Researcher: The target is a DNA polymerase beta superfamily protein from Eubacterium ventriosum: MADRFRKIMGEYFSTKKSLYHYISMAEGNYREYLKTEMVRAKKYFYVLRPVLACRWILERGTPPPMLFRELMESELPKELVPEVEKLLDLKMNSPEIKEIPRVDRINKYLNESIEEIKFKLKSVGENKEVQWEELNKVFLEEID

The starting antibody Fv, with heavy (HC) and light (LC) chains each numbered sequentially, is: VH: EVQLVESGGGLVQPGGSLRLSCAASGFTYRIPNMHWVRQAPGKGLEWVASIWSVLGATYYADSVKGRFTISADTSKNTAYLQMNSLRAEDTAVYYCARRKSFFSFYYWGQGTLVTVSS VL: DIQMTQSPSSLSASVGDRVTITCRASQSILSNLAWYQQKPGKAPKLLIYSASSLQSGVPSRFSGSRSGTDFTLTISSLQPEDFATYYCQQAFSTIPTFGQGTKVEIK

Predicted complex (target, then binder):
């Protein structure tokens, strides 16, 4: 009973907070890991996953799927799929520390997506104020 | 099969009210966002209103603010457009639309005609 | 807010012609532009999203491109079923705006 209530409340109260959390994570990870000429393949997913999750939430208003492949099929432009599949292969089949040249097509996509998402989040907040602080208090009180 | 079906259009006098419905079927998920786009006879597409149903956030074109109200019943997969204080310039075919990806409207209903005249 | 200026408002062309329609955004929208086709009495149909990505099931004679804030829809060889009105729409804001439309007619 309490777990079901927490899940329902988390879905309704956390959506906008999740957007801000994911976009902050994406932007921070992009700056930390992806601006150099040599990068680790797995670090791309530290940015791709939160970016695609933001796109899912902005499109649907529901929690994003847990599987990256579902996010990719839904939210990634089709022309980028081959490049991301290469990154998946490298992540699965290479030493974790191995670096690759930065993939500029993906970097451009990620940087532009972060800019777009940040702009959209402004528009969401400007039209109807959601009292996130009050909603967070209710949620936290239910958890103890 | 994914479908959007509008209903509730008709003839109404200036100053009158009308409620449009957009019923969605064939979607696996709740309708998180729904949009109304209208088209006056012989004219282009004009966005009217949007709802992000999870948060209840609503957006309106300036031409309809204060007169139109968008709402949704996610348990019925249905969006509504309550139109009050109707004017002749509100005469149009009203489409409901939903995004699939990339904030682009892939799903459209067939439209319902609203005529506002004396 | 973001205005979309579409041109031309109409054009006449023959089957087999190459047709080009343009939209200009009043500010940067990056690649966040969609193109729609609408036939009389029908709902619009999504052709292109993200400026250049072809929607599934849309013939390959349709293409989209971007140069800064200028966007182009191209039909490489016009077919009889392509006579319609075309609209661009910016997808950068959660508040969408459409261009005025371009009617493509048989000459």
């Amino acid at each position: 009973m309490a777990d079901r209530f927490r899940k329902i409340m988390g879905e309704y109260f956390s959506t906008k907070k999740s957007l801000y959390h994911y976009i902050s994570m994406a932007e921070g990870n992009y700056r930390e890991y992806l601006k150099t000429e040599m990068v680790r393949a797995k670090k791309y997913f530290y940015v791709l996953r939160p970016v695609l999750a933001c796109r899912w939430i902005l499109e649907r208003g529901t929690p994003p799927p847990m599987l990256f492949r579902e996010l990719m099929e839904s939210e990634l432009p089709k022309e980028l799929v081959p490049e991301v599949e290469k990154l998946l292969d490298l992540k699965m089949n290479s030493p974790e520390i191995k670096e690759i040249p930065r993939v500029d097509r993906i970097n451009k996509y990620l940087n532009e997506s972060i800019e777009e998402i940040k702009f959209k989040l402004k528009s969401v907040g400007e039209n109807k104020e959601v009292q996130w602080e009050e909603l967070n208090k209710v949620f936290l009180e239910e958890i103890d | 099969e994914v479908q959007l079906v509008e209903s509730g259009g008709g003839l109404v006098q200036p100053g009158g009210s009308l409620r449009l419905s957009c019923a969605a079927s064939g979607f696996t998920y709740r309708i998180p966002n729904m949009h109304w786009v209208r088209q006056a006879p012989g004219k282009g597409l004009e966005w009217v209103a949007s709802i992000w149903s999870v948060l209840g956030a609503t957006y309106y074109a300036d031409s309809v603010k204060g007169r139109f109200t968008i709402s949704a019943d996610t348990s019925k997969n249905t969006a509504y457009l309550q139109m009050n204080s109707l004017r002749a310039e509100d005469t149009a075919v009203y489409y409901c639309a939903r995004r699939k990806s990339f904030f682009s409207f892939y799903y459209w209903g067939q439209g319902t005609l609203v005529t506002v005249s004396s | 807010d973001i205005q979309m200026t579409q041109s031309p408002s109409s054009l006449s062309a023959s089957v087999g012609d190459r047709v080009t329609i343009t939209c200009r955004a009043s500010q940067s929208i990056l690649s966040n532009l969609a193109w729609y086709q609408q036939k009389p009495g029908k709902a619009p149909k999504l052709l292109i999203y993200s400026a250049s990505s072809l929607q599934s099931g849309v013939p390959s004679r349709f293409s989209g491109s971007r140069s800064g804030t200028d966007f182009t829809l191209t039909i490489s060889s016009l077919q009889p079923e392509d006579f319609a009105t075309y609209y661009c729409q910016q997808a950068f804001s959660t508040i969408p705006t459409f261009g005025q439309g371009t009617k493509v007619e048989i000459k």

Modeller: Every structure and outcome here comes from computation, not from measurement.

Researcher: LC L30, in CDR-L1, rests against target E112 and E115. Is LC L30Q likely to reinforce the interaction?

Modeller: Yes, likely reinforced, and this becomes the running best. Glutamine hydrogen-bonds to target E115 and the E112 backbone. A polar amide probably suits this acidic helix better than leucine, even though LC R66 loses its salt bridge to target E112.

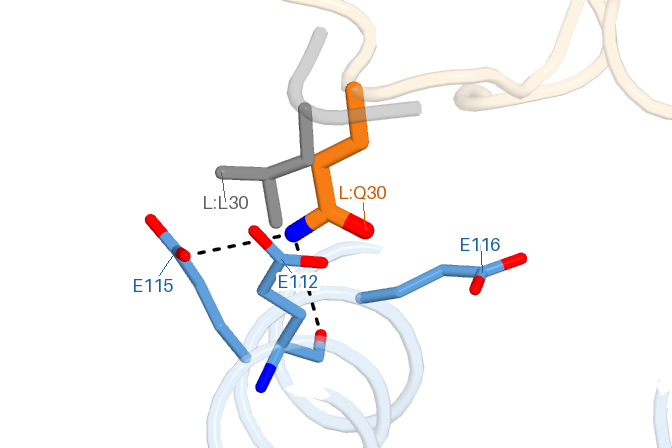
LC L30Q beside target E112, E115 and E116, with the old side chain gray, the new one orange and target residues blue. Only one of the repeated predictions is pictured each time, with dashes for its possible hydrogen bonds; the description keeps to bonds found in a majority of the models.

Researcher: HC F103, in CDR-H3, contacts target L58, E59 and K120, while framework LC Y49 grazes target K78. What is the binding consequence of HC F103Y with LC Y49L?

Modeller: Greatly reduced predicted binding. The new tyrosine trades the old contacts for target R55 and E116, and the leucine makes no stable contact. The hydroxyl may pull the ring out of place, but neither substitution is isolated.

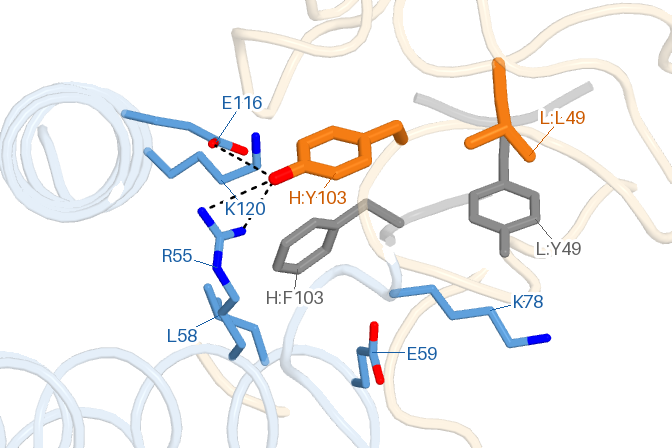
HC F103Y and LC Y49L with target R55, L58, E59, K78, E116 and K120.

Researcher: HC Y29 lies against target T62; LC S53 and LC S93 skim target E79 and F119, respectively. Does HC Y29K with LC S53F and LC S93Y bind more tightly than the running best?

Modeller: No, it is predicted to bind far less tightly. No reliable pose emerges, so contacts cannot explain why.

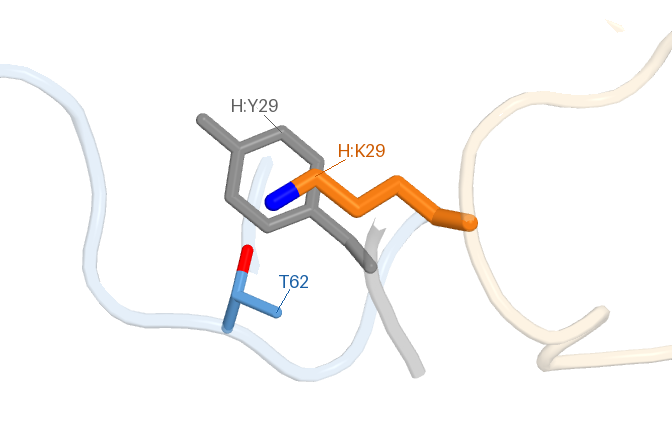
HC Y29K with target T62.

Researcher: HC F102 covers target E75, L76 and P77, and its backbone bonds to target E59. Does HC F102G bind less well?

Modeller: Yes, less well in the prediction. Glycine only brushes target E59. Apparently, with the rest of this loop unchanged, too little makes up for the lost ring contacts and hydrogen bond.

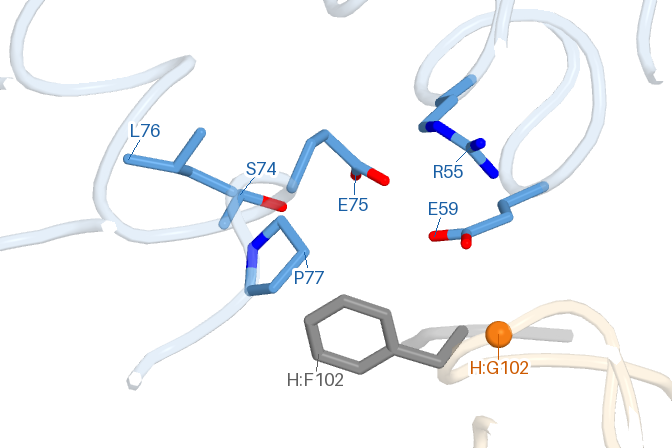
HC F102G with target E59, E75, L76 and P77.

Researcher: HC K100 grazes target E59 and R60, and the LC A91 backbone bonds to target K120. HC K100L with LC A91S: good or bad for binding?

Modeller: Good: predicted affinity rises, and both carry forward. Serine keeps the backbone bond, and leucine hardly touches the target. HC R30 and HC R98 gain bonds to the target backbone at G61 and E59, though HC F103 loses its bond to target E59. The benefit may be indirect, and neither substitution can claim it alone.

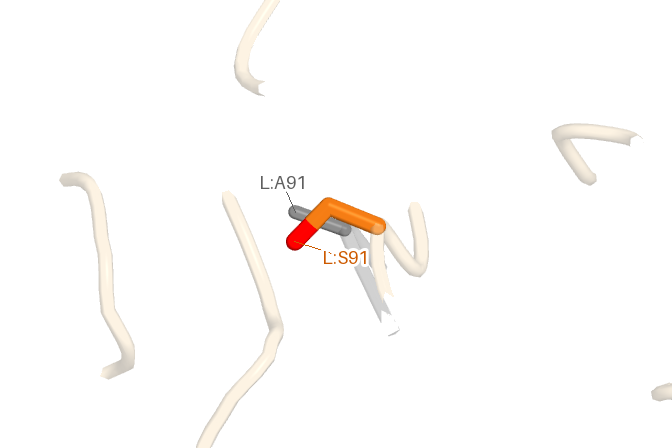
LC A91S, with no target residue close enough to draw.

Researcher: HC L100 just reaches target E59. Is binding gained or reduced with HC L100T?

Modeller: Neither; predicted binding is about unchanged, and leucine stays. Threonine makes the same faint contact, suggesting this side chain contributes little in this pose.

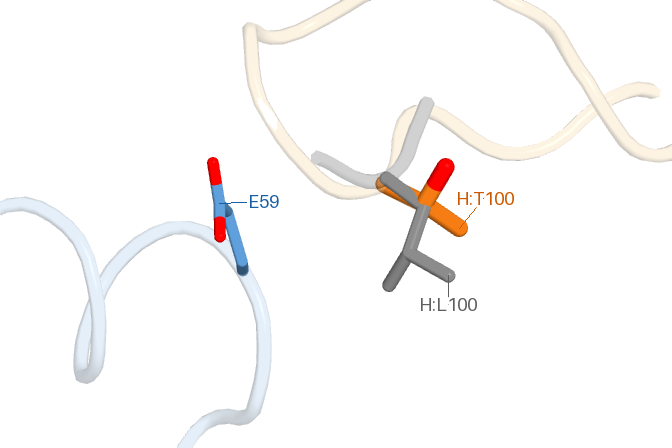
HC L100T with target E59.

Researcher: HC P32 sits against target E59 and R60, HC S101 brushes target E59 and S74, and LC T94 meets target K120. Are HC P32A, HC S101A and LC T94N together likely to reinforce the interaction?

Modeller: No, likely undermined. The asparagine adds a bond to the target K120 backbone, but HC A32 loses its contact with target E59 and HC R98 its bond there. Those losses may outweigh the gain; the responsible substitution is unclear.

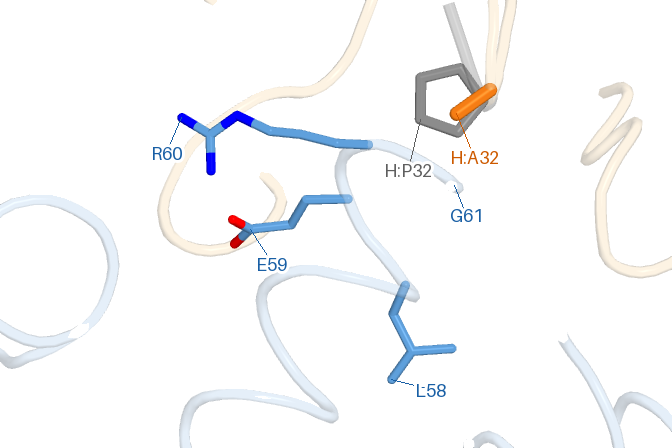
HC P32A with target L58, E59, R60 and G61.

Researcher: LC Q30 hydrogen-bonds to target E112 and E115. What does LC Q30L mean for binding?

Modeller: Reduced binding, as modelled. Leucine still touches both glutamates, and the LC R66 salt bridge returns, but the amide's bonds vanish. This supports the inference that those bonds are worth more.

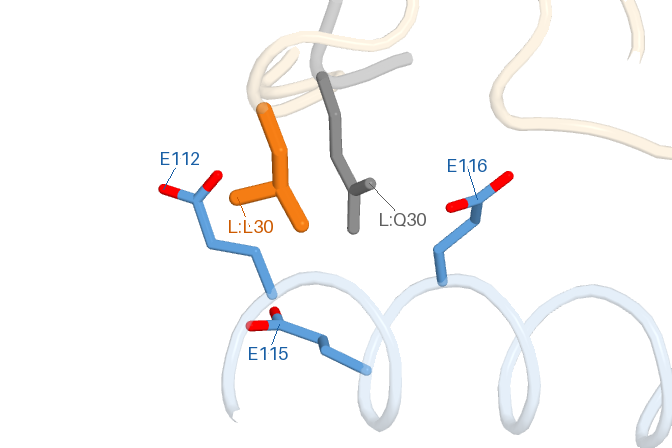
LC Q30L with target E112, E115 and E116.

Researcher: HC S53 has no stable contact, and LC Y49 grazes target K78. LC F92, in CDR-L3, lies on target E116 and F119, its backbone bonding to target K120. Do HC S53T, LC Y49M and LC F92Y together tighten binding?

Modeller: No, computed binding is far weaker. Without a dependable pose, the cause remains open.

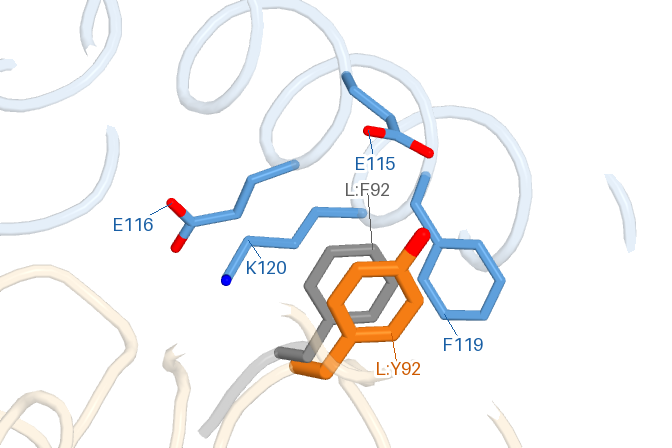
LC F92Y, laid onto the earlier design's pose, with target E115, E116, F119 and K120.

Researcher: HC F102 covers target E75 through P77, LC Q30 bonds to target E112 and E115, and LC T94 meets target K120. Does combining HC F102L, LC Q30L and LC T94N weaken binding?

Modeller: Yes, the predicted loss is large. HC L102 moves to target R55, L58 and E59, and LC L30 lacks glutamine's bonds. LC N94 gains a bond to target K120 while LC F92 loses one. LC Q30L probably contributes, given its effect alone.

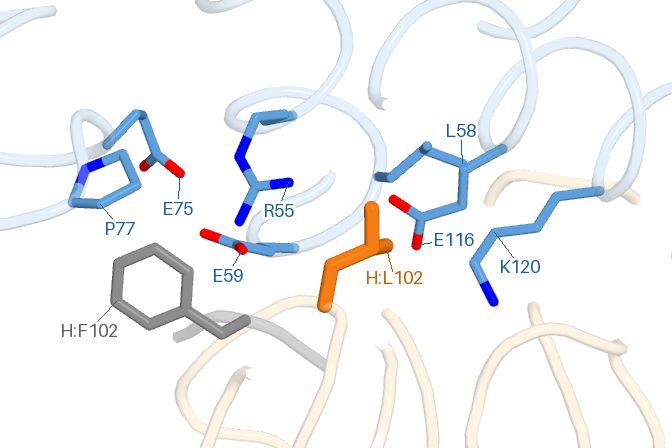
HC F102L with target R55, L58, E59, E75 and P77.

Researcher: HC N33, in CDR-H1, lightly touches target L58 and E59. HC N33D: good or bad for binding?

Modeller: Bad; predicted binding drops. The pose shifts, aspartate only grazes target E59, and HC R98 loses its bond there. Repulsion between the two carboxylates is a plausible cause.

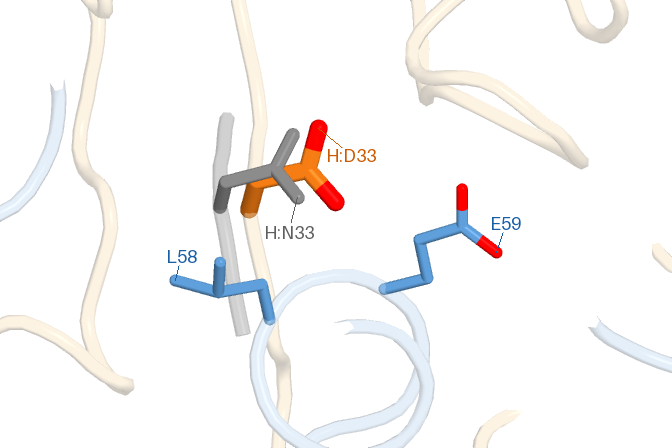
HC N33D with target L58 and E59.

Researcher: HC S101 skims target E59 and S74, HC F102 covers target E75 through P77, and LC N32 grazes target E116. Is binding gained or reduced with HC S101G, HC F102G and LC N32S?

Modeller: Gained, by prediction, and all three join the running best. In a shifted pose, both glycine backbones bond to target E59, the serine to target E116, and HC N33 to the target L58 backbone. HC F102G alone is unfavorable, so context matters: paired glycines may let the loop bend around target E59, although the serine could also account for the gain.

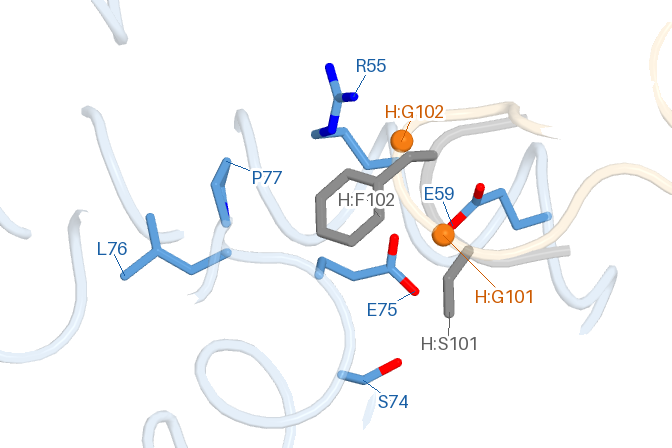
HC S101G and HC F102G with target R55, E59 and S74 through P77.

Researcher: HC S53 and HC S104 only brush target Y12 and E59, respectively. Is HC S53T with HC S104A likely to reinforce the interaction?

Modeller: No, likely left about as is, and neither is kept. Threonine still grazes target Y12, and alanine has no lasting contact. Both positions seem peripheral.

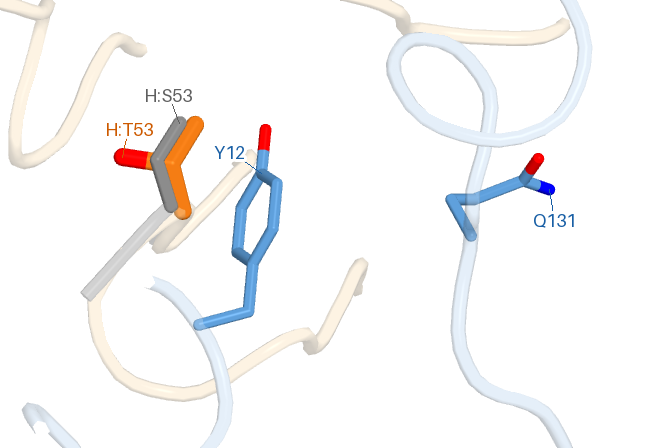
HC S53T with target Y12 and Q131.

Researcher: HC P32 now rests on target E59, R60 and G61. What is the consequence of HC P32A alone?

Modeller: Essentially unaltered predicted binding, so proline stays. Alanine keeps target E59 and R60, and a new bond from HC Y29 to target R60 may offset the lost contact.

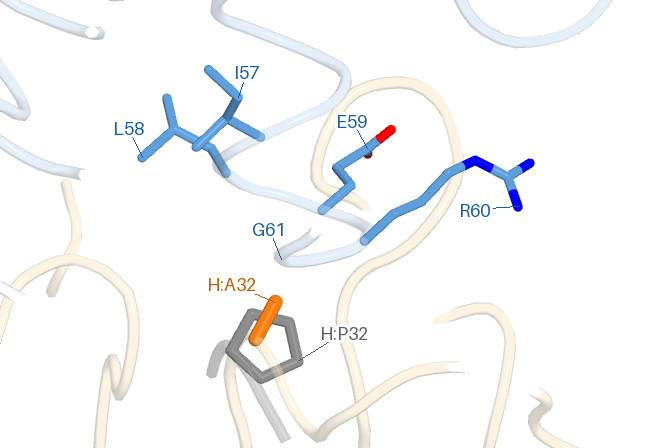
HC P32A with target I57 through G61.

Researcher: HC R30 skims target E11, Y12, T15, R60 and G61; HC G56 grazes target V130 and Q131; the LC S91 backbone bonds to target K120. Does a variant with HC R30V, HC G56L and LC S91W bind more tightly?

Modeller: No, far less tightly, as computed. There is no trustworthy pose to explain it, though bulky replacements for glycine and serine might crowd the interface.

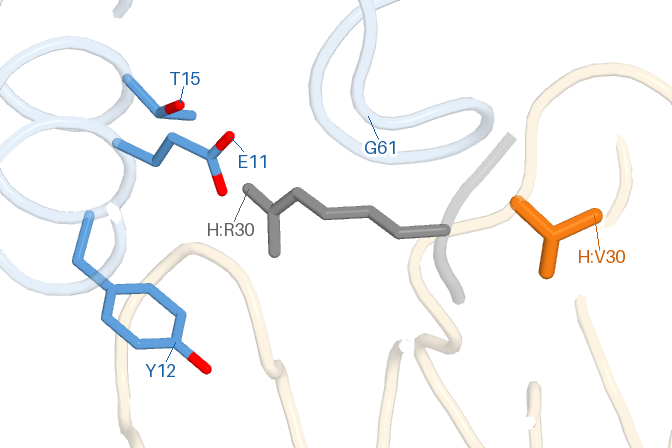
HC R30V, laid onto the earlier design's pose, with target E11, Y12, T15 and G61.

Researcher: HC N33 bonds to the target L58 backbone, while HC Y106 makes no stable contact. Does HC N33Y with HC Y106A bind less well?

Modeller: Yes, much less well in the model. The pose shifts, HC Y33 lies on target E59 and R60 without that bond, and HC V54 loses its hold on target T15 and L58. The ring may be too large here, or removing HC Y106 may unsettle CDR-H3.

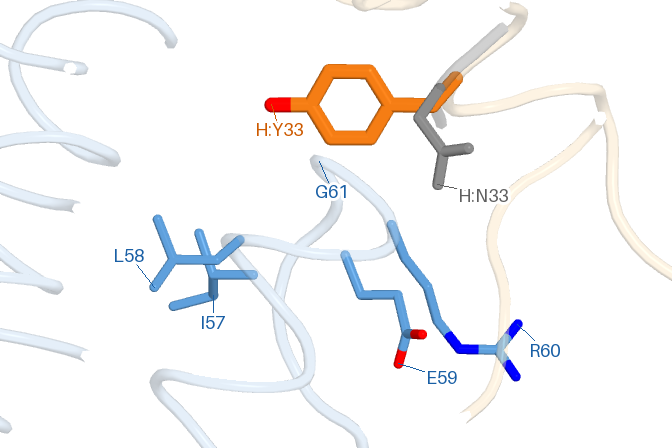
HC N33Y, with the old binder laid onto the new pose, beside target I57 through G61.

Researcher: LC S53, in CDR-L2, lightly touches target P77, K78 and E79. LC S53L: good or bad for binding?

Modeller: Neither, really. Predicted binding holds steady, and serine stays. Leucine settles against target P77 and E79, but a hydrophobic group probably gains little beside charged residues.

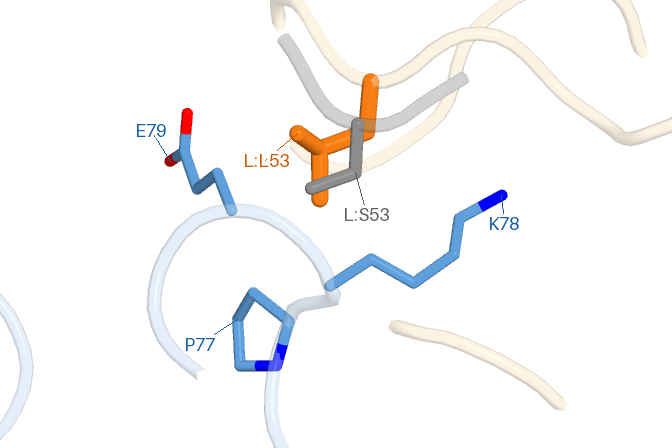
LC S53L with target P77, K78 and E79.

Researcher: Which design is best overall?

Modeller: The one carrying HC K100L, S101G and F102G with LC L30Q, N32S and A91S. It has a confidently modelled interface and is predicted to bind far better than the start: VH: EVQLVESGGGLVQPGGSLRLSCAASGFTYRIPNMHWVRQAPGKGLEWVASIWSVLGATYYADSVKGRFTISADTSKNTAYLQMNSLRAEDTAVYYCARRLGGFSFYYWGQGTLVTVSS VL: DIQMTQSPSSLSASVGDRVTITCRASQSIQSSLAWYQQKPGKAPKLLIYSASSLQSGVPSRFSGSRSGTDFTLTISSLQPEDFATYYCQQSFSTIPTFGQGTKVEIK

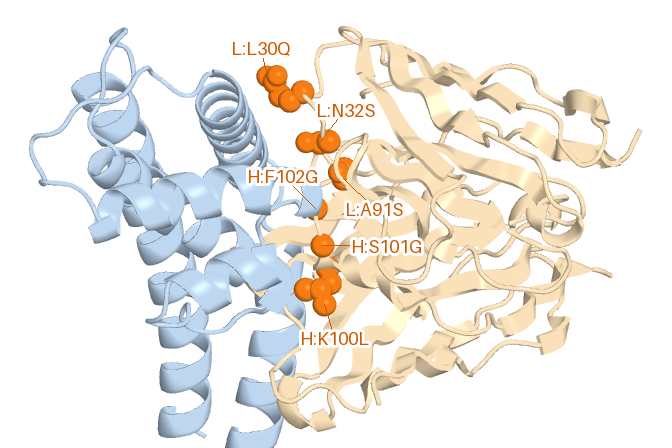
The final complex, with the target pale blue, the binder pale orange and side chains that differ from the start as orange spheres.

Researcher: What does this target want from a binder?

Modeller: The predictions favor hydrogen bonds in two areas. Around target L58 and E59, they favor a small neutral amide at HC 33, phenylalanine at HC 103, and backbone bonds from glycines at HC 101 and 102, a pair tested only alongside LC N32S. Along the target helix from E112 to K120, they favor glutamine at LC 30, the clearest single gain. The best design also has serines at LC 32 and LC 91, and keeps LC F92 against target E116 and F119.

They argue against leucine at LC 30, a negative charge at HC 33, and removing the HC F102 ring on its own. Every variant introducing a new aromatic side chain fares far worse, though always with other substitutions present. Extra hydrophobic contact from leucine at LC 53 brings no predicted gain.